# Mutations at the interface between a nanobody and a thioesterase domain

## The target surface and starting interface

The target was a thioesterase domain-containing protein from Pseudomonadota, possibly represented here by a single domain. Its binding site comprised a set of β-strands and a short loop, where a hydrophobic patch lay among charged and polar side chains.

Target sequence: MEFSVRIPFVELLGFELHKFESGEAEITFKPSDDHLNSFDVVHGGASMTLLDVVMAHAARSVEVDMGCVTIEMKTSFMRAAKGPLTAKGKLLHRTATMAFTEGSIFDAAGKLCAHATGTFKFVARLPVGAGSVQAFNRISTD

Starting binder, a 114-residue nanobody (VHH): DVQLQESGGGLVQAGGSLRLSCAASGSTFPFDARGWWRQAPGKEREFVARILSPDNTALADSVKGRFTISIDSAENTLALQMNRLKPEDTAVYYCFAYYKREYWGQGTQVTVSS

Structure prediction before any mutation:
Amino acid sequence: MEFSVRIPFVELLGFELHKFESGEAEITFKPSDDHLNSFDVVHGGASMTLLDVVMAHAARSVEVDMGCVTIEMKTSFMRAAKGPLTAKGKLLHRTATMAFTEGSIFDAAGKLCAHATGTFKFVARLPVGAGSVQAFNRISTD
Amino acid sequence: DVQLQESGGGLVQAGGSLRLSCAASGSTFPFDARGWWRQAPGKEREFVARILSPDNTALADSVKGRFTISIDSAENTLALQMNRLKPEDTAVYYCFAYYKREYWGQGTQVTVSS
């Protein structure tokens, strides 16, 4: 499935969306050499980006017409991440303006590699629909 | 308390087929990962197959093309279809699941005679 909005950094990394509904999201990532650290495993920054994006999409899945911005996240790196990765995001709780989430990264063998919690704020005006983003439909943050 | 229980193991001749099943008792957890690992005598436990979602499965190279992992939606049970079995597939097969922590079954013996 396609991301509901265009995210240039996500496109640069090559993330693929597989679930986006009911407070849940699933994203796959096939790392290239450019995404590795000096130990030939996925760089922690790439893992953090994957977790941020999957948690943000879990939050957005219950408010598809809004965007969200990351307030904070905390990541634990538990196993070296190698090969194809799958991230799962889950909305734990929301208020009118805030989303509290978690995300997990699994390797090709199904073992947990990294886990994060994240807090997001819903913001108005996220471009949705037709695959185009018009400048008139975007809102600057206050 | 969640317990995983394997079934379907047994003795089969080389070239035969077996189907393993794994049921979770005590809860209907929305497991994030489910899979199969195996341990042959004198060897380390090794990955066989896993499923993270209906369209996201993976198998170890040694079993690709012969084994299939699935979830029976009617019973919500994990299954491993094993075809063209070889003596090298002889092992104790363990059901694995993850939801906030790892869960493992007690294992079921699969023996492939030549």
């Amino acid at each position: 499935m396609e991301f509901s909005v265009r995210i240039p950094f996500v496109e640069l990394l090559g993330f693929e969306l597989h679930k986006f509904e009911s407070g849940e999201a699933e994203i796959t990532f096939k790392p290239s050499d450019d995404h590795l650290n000096s130990f030939d495993v996925v760089h922690g920054g790439a893992s953090m980006t994957l977790l941020d994006v999957v948690m943000a999409h879990a939050a957005r899945s219950v408010e598809v017409d809004m965007g969200c911005v990351t307030i904070e996240m905390k990541t634990s790196f538990m196993r070296a991440a190698k090969g194809p990765l799958t991230a799962k995001g889950k909305l734990l709780h929301r208020t009118a303006t805030m989303a509290f989430t978690e995300g997990s990264i699994f390797d090709a063998a199904g073992k947990l590699c990294a886990h994060a919690t994240g807090t997001f704020k819903f913001v108005a005006r996220l471009p949705v629909g037709a695959g185009s983003v018009q400048a008139f439909n975007r809102i600057s943050t206050d | 308390d969640v317990q995983l229980q394997e079934s379907g193991g047994g003795l089969v001749q080389a070239g035969g087929s077996l189907r393993l099943s794994c049921a979770a008792s005590g809860s209907t957890f929305p497991f994030d990962a489910r899979g199969w690992w195996r341990q042959a005598p004198g060897k380390e436990r090794e990955f066989v197959a896993r499923i993270l979602s209906p369209d996201n499965t993976a198998l170890a190279d040694s079993v690709k093309g012969r084994f299939t992992i699935s979830i029976d939606s009617a019973e919500n049970t994990l299954a491993l279809q094993m075809n063209r079995l070889k003596p090298e597939d002889t092992a104790v097969y363990y059901c694995f699941a993850y939801y906030k922590r790892e869960y493992w079954g007690q294992g079921t013996q699969v023996t492939v005679s030549s």

All structures and binding effects described here were computed rather than measured. Numbering is sequential along each chain and follows no antibody scheme.

In the starting model, binder Asp32 and Ala33 (CDR1), Leu52 (CDR2) and Tyr98 (CDR3) surrounded target Phe106. Binder Trp37 and Phe47 (framework) and Arg50 (CDR2) met the target loop at Ala109, while polar contacts reached target Glu26, Arg79, Thr86, Lys88, Lys90 and Lys111. Each trial introduced mutations into the baseline, meaning the best binder up to that point, and was judged against it.

## CDR1 and CDR2 along the strands

In trial 1, the Leu52→Pro, Ser53→Thr variant was predicted to bind far less tightly than the baseline. Binder Leu52 had rested against target Thr86 and Phe106 and made a backbone hydrogen bond to Lys88, while binder Ser53 had hydrogen-bonded to target Glu26. The variant could not be placed reliably. Proline may have distorted the CDR2 backbone, but the two mutations were not tested separately.

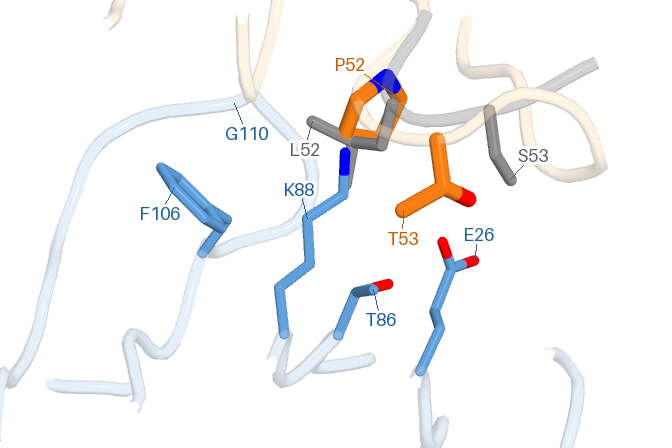
Leu52→Pro and Ser53→Thr overlaid on the baseline pose near target Glu26, Thr86, Lys88 and Phe106, with old side chains gray, new ones orange and target residues blue. In every panel, a dashed line is a polar contact in that particular model; only those that persist from model to model count as bonds in the text.

In trial 2, computed affinity following Asp32→His turned out much lower. The CDR1 aspartate had formed a salt bridge with target Lys90 and a backbone hydrogen bond to Lys88, and lay against Lys88 and Phe106. No dependable complex emerged with histidine, whose larger, mostly neutral ring probably suited these lysines poorly.

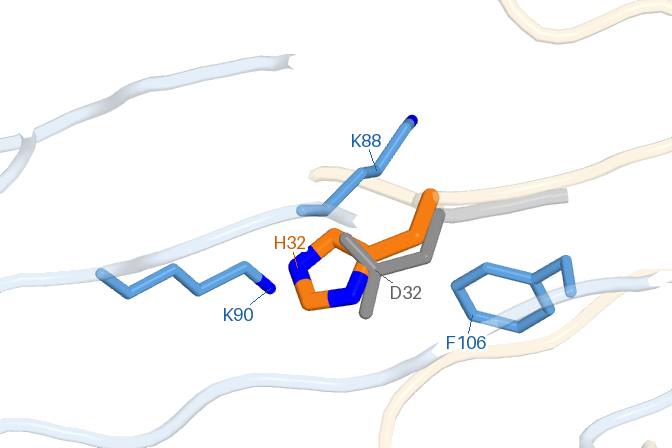
Asp32→His overlaid on the baseline pose beside target Lys88, Lys90 and Phe106.

The Phe31→Gln, Ser53→Arg mutant of trial 3 was expected to bind far less avidly, and its position on the target was uncertain. Binder Phe31 had only grazed target Lys88, whereas binder Ser53 had bonded to target Glu26. Arginine might have been too long despite its complementary charge, or the phenylalanine might have supported CDR1.

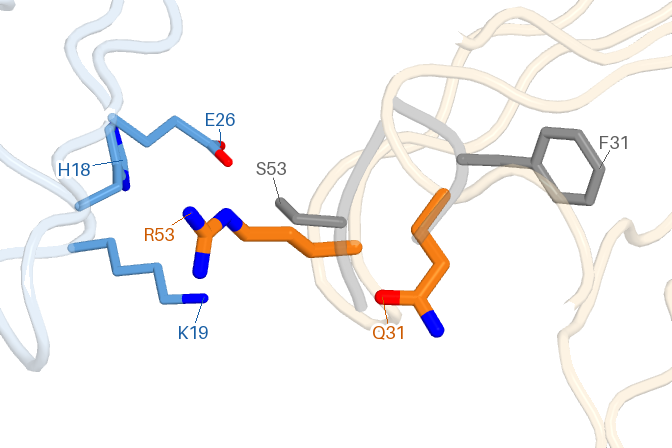
Ser53→Arg and Phe31→Gln overlaid on the baseline pose, with target His18, Lys19 and Glu26.

Following Phe29→His in trial 4, the target was predicted to be bound far worse. This CDR1 phenylalanine had made no persistent target contact, and the variant had no well-defined binding mode, so contacts did not explain the result. A role in shaping the loop was one possibility.

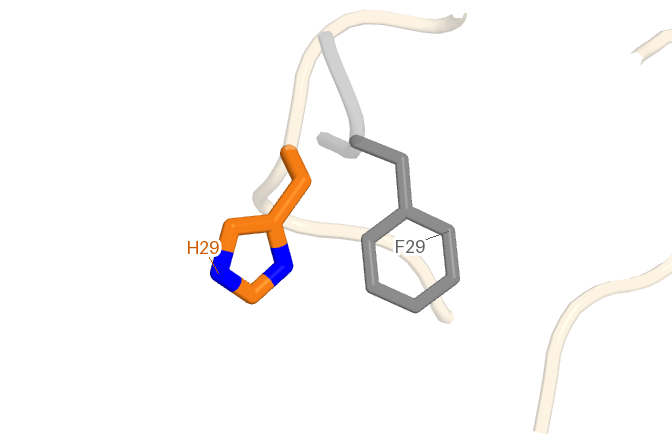
Phe29→His overlaid on the baseline pose, with no target residue near enough to draw.

Per the model, Asp32→Asn with Ser53→Asp in trial 5 probably impaired recognition severely. No reliable arrangement was found. Asparagine removed the charge that had paired with target Lys90, and the new aspartate put an acid at the position that had faced target Glu26. Either could have been responsible.

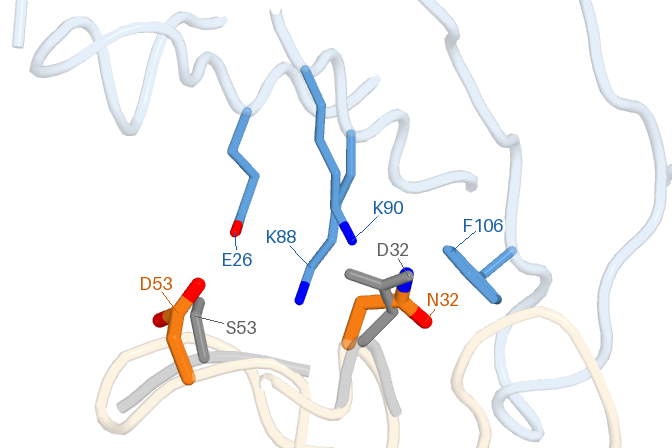
Asp32→Asn and Ser53→Asp overlaid on the baseline pose near target Glu26, Lys88, Lys90 and Phe106.

As far as predicted binding went, Leu52→Trp in trial 6 was strongly detrimental. Leucine had fitted against target Thr86 and Phe106, but the tryptophan variant found no convincing placement. Its double ring was presumably too large or awkwardly shaped for that space.

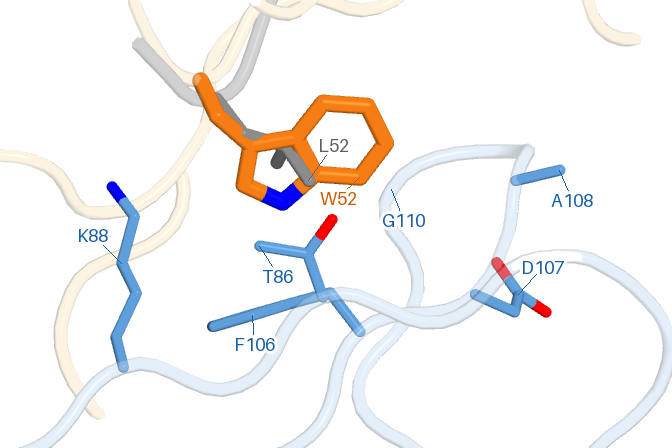
Leu52→Trp overlaid on the baseline pose among target Thr86, Lys88, Phe106 and Ala108.

In trial 7, the Asp32→Leu, Tyr98→Arg variant was modelled as binding far less tightly, with no trustworthy geometry. Leucine could not preserve the salt bridge to target Lys90. In CDR3, arginine replaced a ring that had covered target Phe106 and Leu112, plausibly a poor exchange on a hydrophobic patch flanked by lysines. The share due to each mutation was unknown.

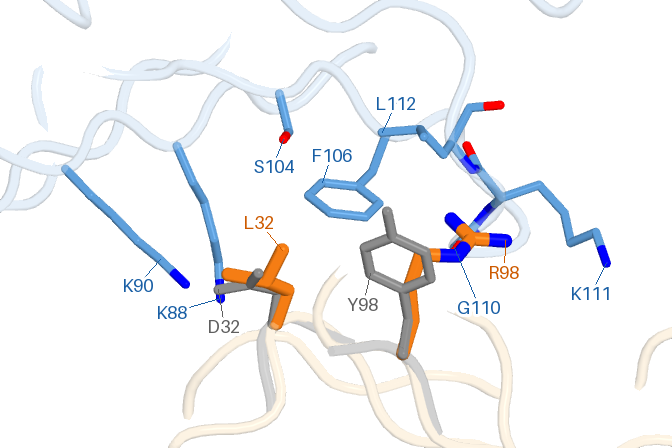
Asp32→Leu and Tyr98→Arg overlaid on the baseline pose near target Lys88, Lys90, Phe106 and Leu112.

In trial 8, predicted affinity after Leu52→Asn and Glu102→Gly was much lower, and the complex was poorly defined. Asparagine made a position facing target Phe106 polar, while glycine removed the CDR3 carboxylate that had paired with target Arg79 and Lys111. Both losses may have mattered. The starting design remained the baseline.

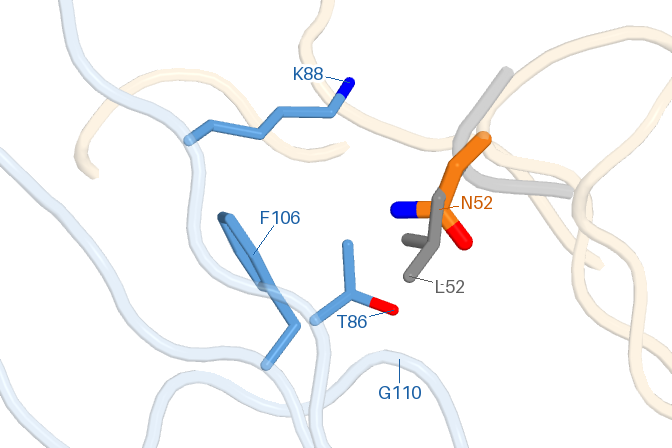
Leu52→Asn overlaid on the baseline pose beside target Thr86, Lys88, Phe106 and Gly110.

## CDR2 and CDR3 around the target loop

The Leu52→Met, Arg101→Gln mutant of trial 9 was expected to bind more avidly and became the baseline. Methionine kept leucine's contacts and also lay against target Lys88, perhaps helped by its longer, flexible chain. Neither residue at CDR3 position 101 contacted the target steadily, although removing a positive charge could have helped near a lysine-rich site. Neither mutation could be credited alone.

Elsewhere, binder Phe96 and Glu102 gained packing against target Gly110 and Lys111, respectively, while binder Ala33 and Arg50 lost theirs against target Phe106 and Ala108.

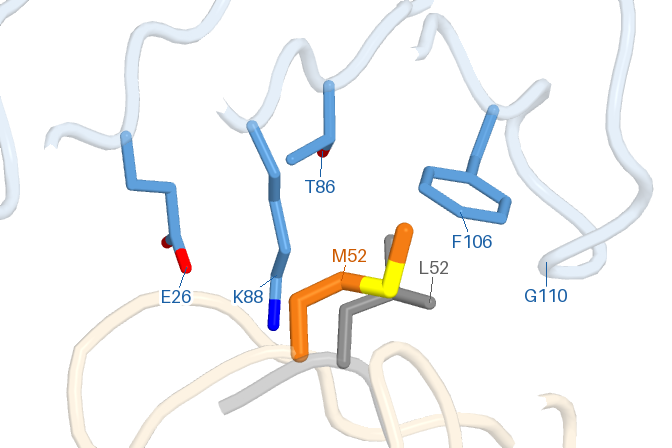
Leu52→Met with target Glu26, Thr86, Lys88, Phe106 and Gly110.

Following Arg50→Met and Met52→Phe in trial 10, the target was predicted to be bound better, and both mutations were carried forward. Binder Met50 gave up arginine's hydrogen bond to the backbone of target Ala108 and rested on Ala109 and Gly110. Binder Phe52 retained the backbone bond to target Lys88 and contacted Thr86, Phe106, Ala108 and Gly110. Together they may have offered a better nonpolar match for the small residues in and beside the loop.

Binder Phe47 and Ala58 also reached target Ala108, and binder Asp55 gained a hydrogen bond to target His18. Binder Phe96 and Glu102 lost their packing against target Lys111.

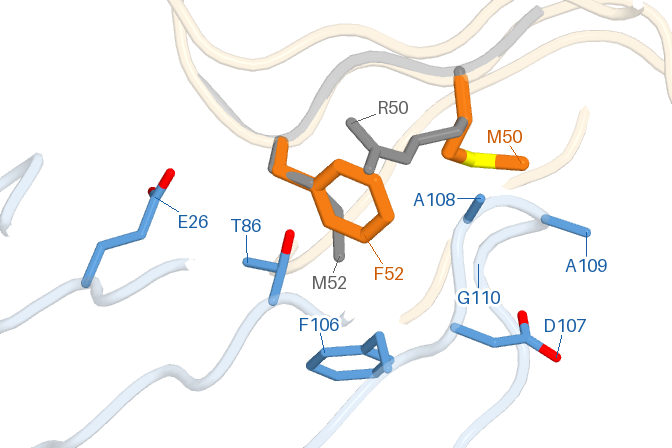
Met52→Phe and Arg50→Met with target Thr86, Phe106, Ala108, Ala109 and Gly110.

According to the model, Lys100→Asn in trial 11 probably enhanced recognition, and it joined the baseline. This CDR3 position had no lasting target contact before or after, which suggested an indirect effect. Framework Trp37 gained a hydrogen bond to the backbone of target Ala109, and binder Glu102 again lay against target Lys111. Reduced repulsion from the target's lysines or a small adjustment of CDR3 could have accounted for this.

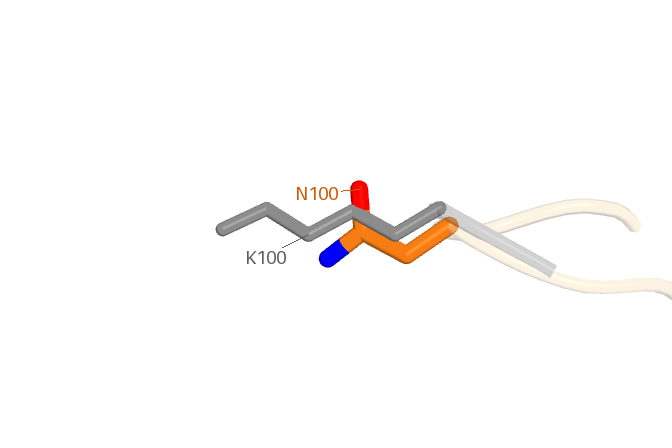
Lys100→Asn, with no target residue near enough to draw.

For computed binding, Phe52→Leu with Glu102→Gln in trial 12 was highly detrimental, leaving no credible placement. The pair removed the ring lying on target Thr86, Phe106 and Gly110 and the charge paired with target Lys111. Leucine had been tolerated in the starting design, which cast suspicion on the lost salt bridge, but its neighbor at binder position 50 had since changed, so the cause stayed unresolved.

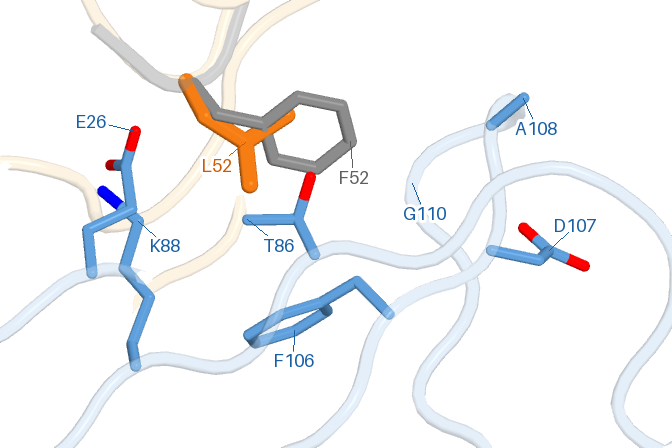
Phe52→Leu overlaid on the baseline pose near target Thr86, Lys88, Phe106 and Gly110.

## The polar rim and flanking contacts

In trial 13, the Asn56→Arg variant was predicted to bind less tightly than the baseline. The CDR2 asparagine had touched target His18 and hydrogen-bonded to Glu26 and Thr86. Arginine lay along target His18 and Thr28 but made neither bond, and formed no salt bridge with Glu26. A short, well-placed amide apparently mattered more here than an opposite charge.

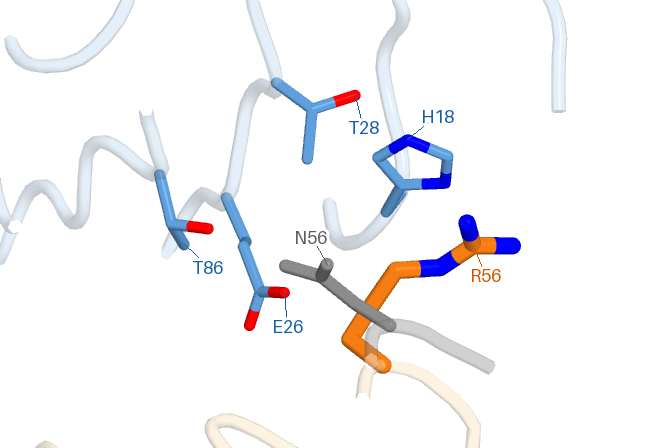
Asn56→Arg with target His18, Glu26, Thr28 and Thr86.

In trial 14, modelled affinity following Asp32→Glu and Phe96→Ile turned out lower. Glutamate kept the contacts with target Lys88 and Phe106 but lost the salt bridge to Lys90, suggesting that length mattered as well as charge. In CDR3, isoleucine did not maintain phenylalanine's contact with target Gly110, and binder Glu102 lost its packing against target Lys111. Either mutation could have caused the decline.

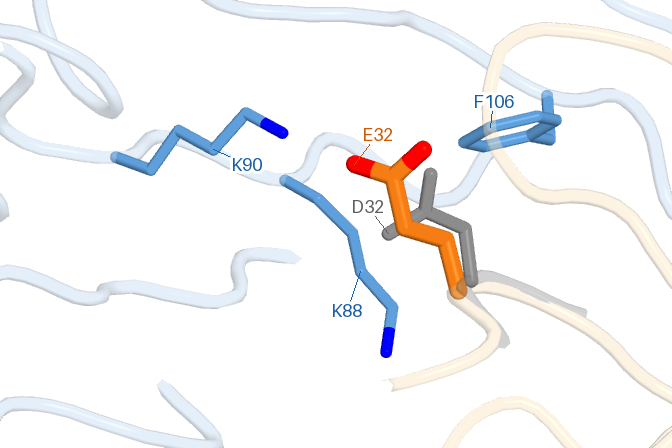
Asp32→Glu with target Lys88, Lys90 and Phe106.

The Ala58→Phe, Phe96→Pro mutant of trial 15 was expected to bind far less avidly and could not be positioned with confidence. Binder Ala58 had sat against target Ala108, where a phenyl ring may have lacked room. Proline removed the ring that had met target Gly110 and might also have disturbed the base of CDR3.

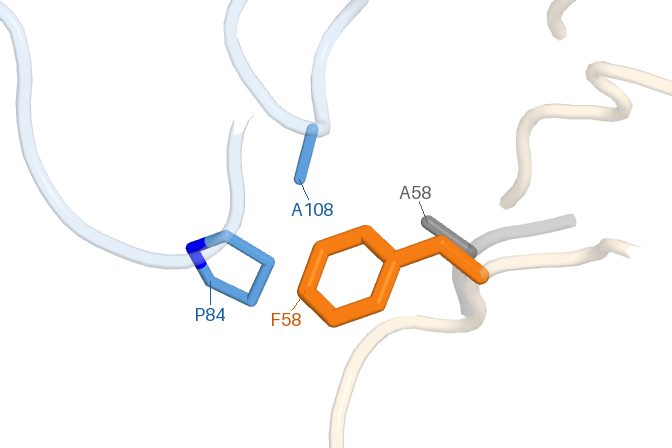
Ala58→Phe overlaid on the baseline pose beside target Pro84 and Ala108.

Following Asp55→His in trial 16, the target was predicted to be bound about as well as by the baseline, which was retained. The CDR2 aspartate had hydrogen-bonded to target His18 but sat near the like charge of Glu26. Histidine only brushed target His18, so the lost bond and the relieved repulsion may have offset each other.

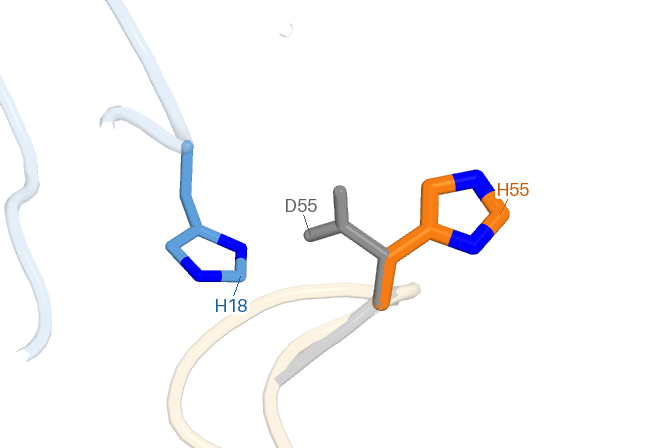
Asp55→His beside target His18.

Per the model, Asp32→Ser with Ser53→Asp in trial 17 probably weakened recognition greatly. The nanobody adopted a different pose, in which Ser32 skimmed target Lys82 and Gly83 and binder Asp53 formed a salt bridge with that lysine. Their former contacts with target Glu26, Lys88, Lys90 and Phe106 were gone. As in trial 5, removing one charge pair while setting two acids together may have disfavored the original arrangement.

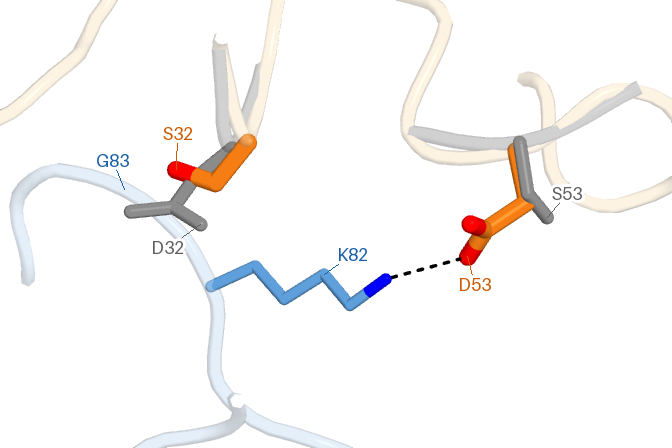
Asp32→Ser and Ser53→Asp near target Lys82 and Gly83, with the baseline binder overlaid on the variant's pose.

In terms of predicted binding, Asp55→Tyr with Tyr98→Glu in trial 18 was detrimental. Binder Tyr55 made only a glancing contact with target His18 in place of the hydrogen bond. Binder Glu98 still met target Phe106 but no longer reached Leu112. Because losing the His18 bond had been tolerated in trial 16, reduced hydrophobic coverage at position 98 seemed the likelier cause, although it was not isolated.

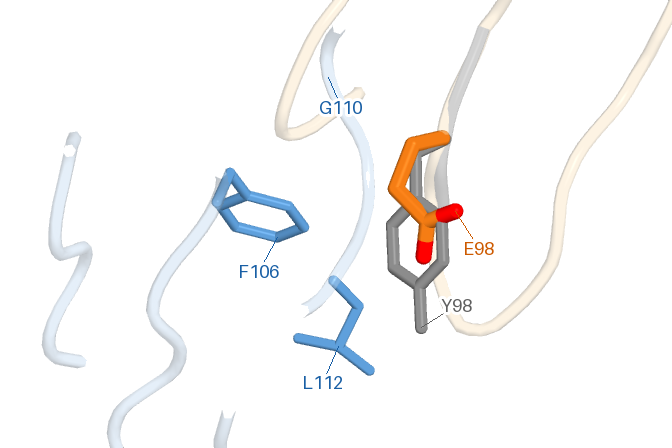
Tyr98→Glu with target Phe106, Gly110 and Leu112.

## The interface as a whole

The best design was that of trial 11, which differed from the start by Arg50→Met, Leu52→Phe, Lys100→Asn and Arg101→Gln. It was predicted to bind far better than the starting nanobody, and its interface was modelled with confidence.

Final sequence: DVQLQESGGGLVQAGGSLRLSCAASGSTFPFDARGWWRQAPGKEREFVAMIFSPDNTALADSVKGRFTISIDSAENTLALQMNRLKPEDTAVYYCFAYYNQEYWGQGTQVTVSS

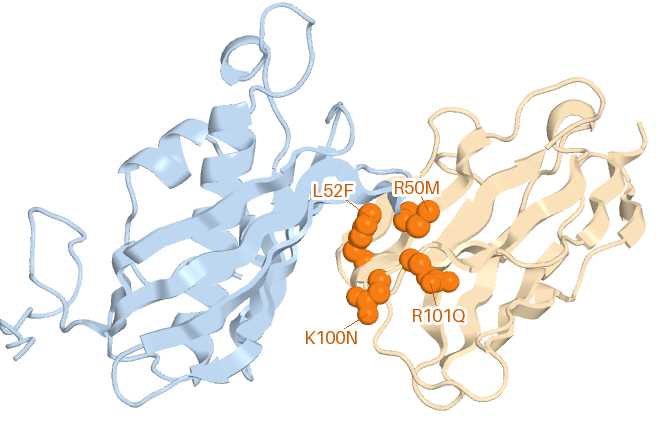
The final complex, with the target pale blue, the binder pale orange and side chains that differ from the start as orange spheres.

The predictions favored a nonpolar center, with binder Phe52 and Tyr98 on target Phe106, and binder Trp37, Phe47, Met50, a small Ala58 and Phe96 around target Ala108 to Gly110. At the rim, they favored a short acid at binder position 32 for target Lys90, an acid at 102 for target Lys111, and compact, neutral hydrogen-bonding groups at 53 and 56 for target Glu26, the latter also reaching Thr86. Neutral residues at 100 and 101 featured in the preferred designs, and position 55 tolerated histidine. Several of these preferences rested on paired mutations.

The changes to avoid, on these predictions, were tryptophan at 52, arginine at 56 and histidine at 29 or 32. Every variant that replaced Asp32, Ser53, Tyr98 or Glu102, or introduced a proline, was also predicted to bind less well, though most carried a second mutation.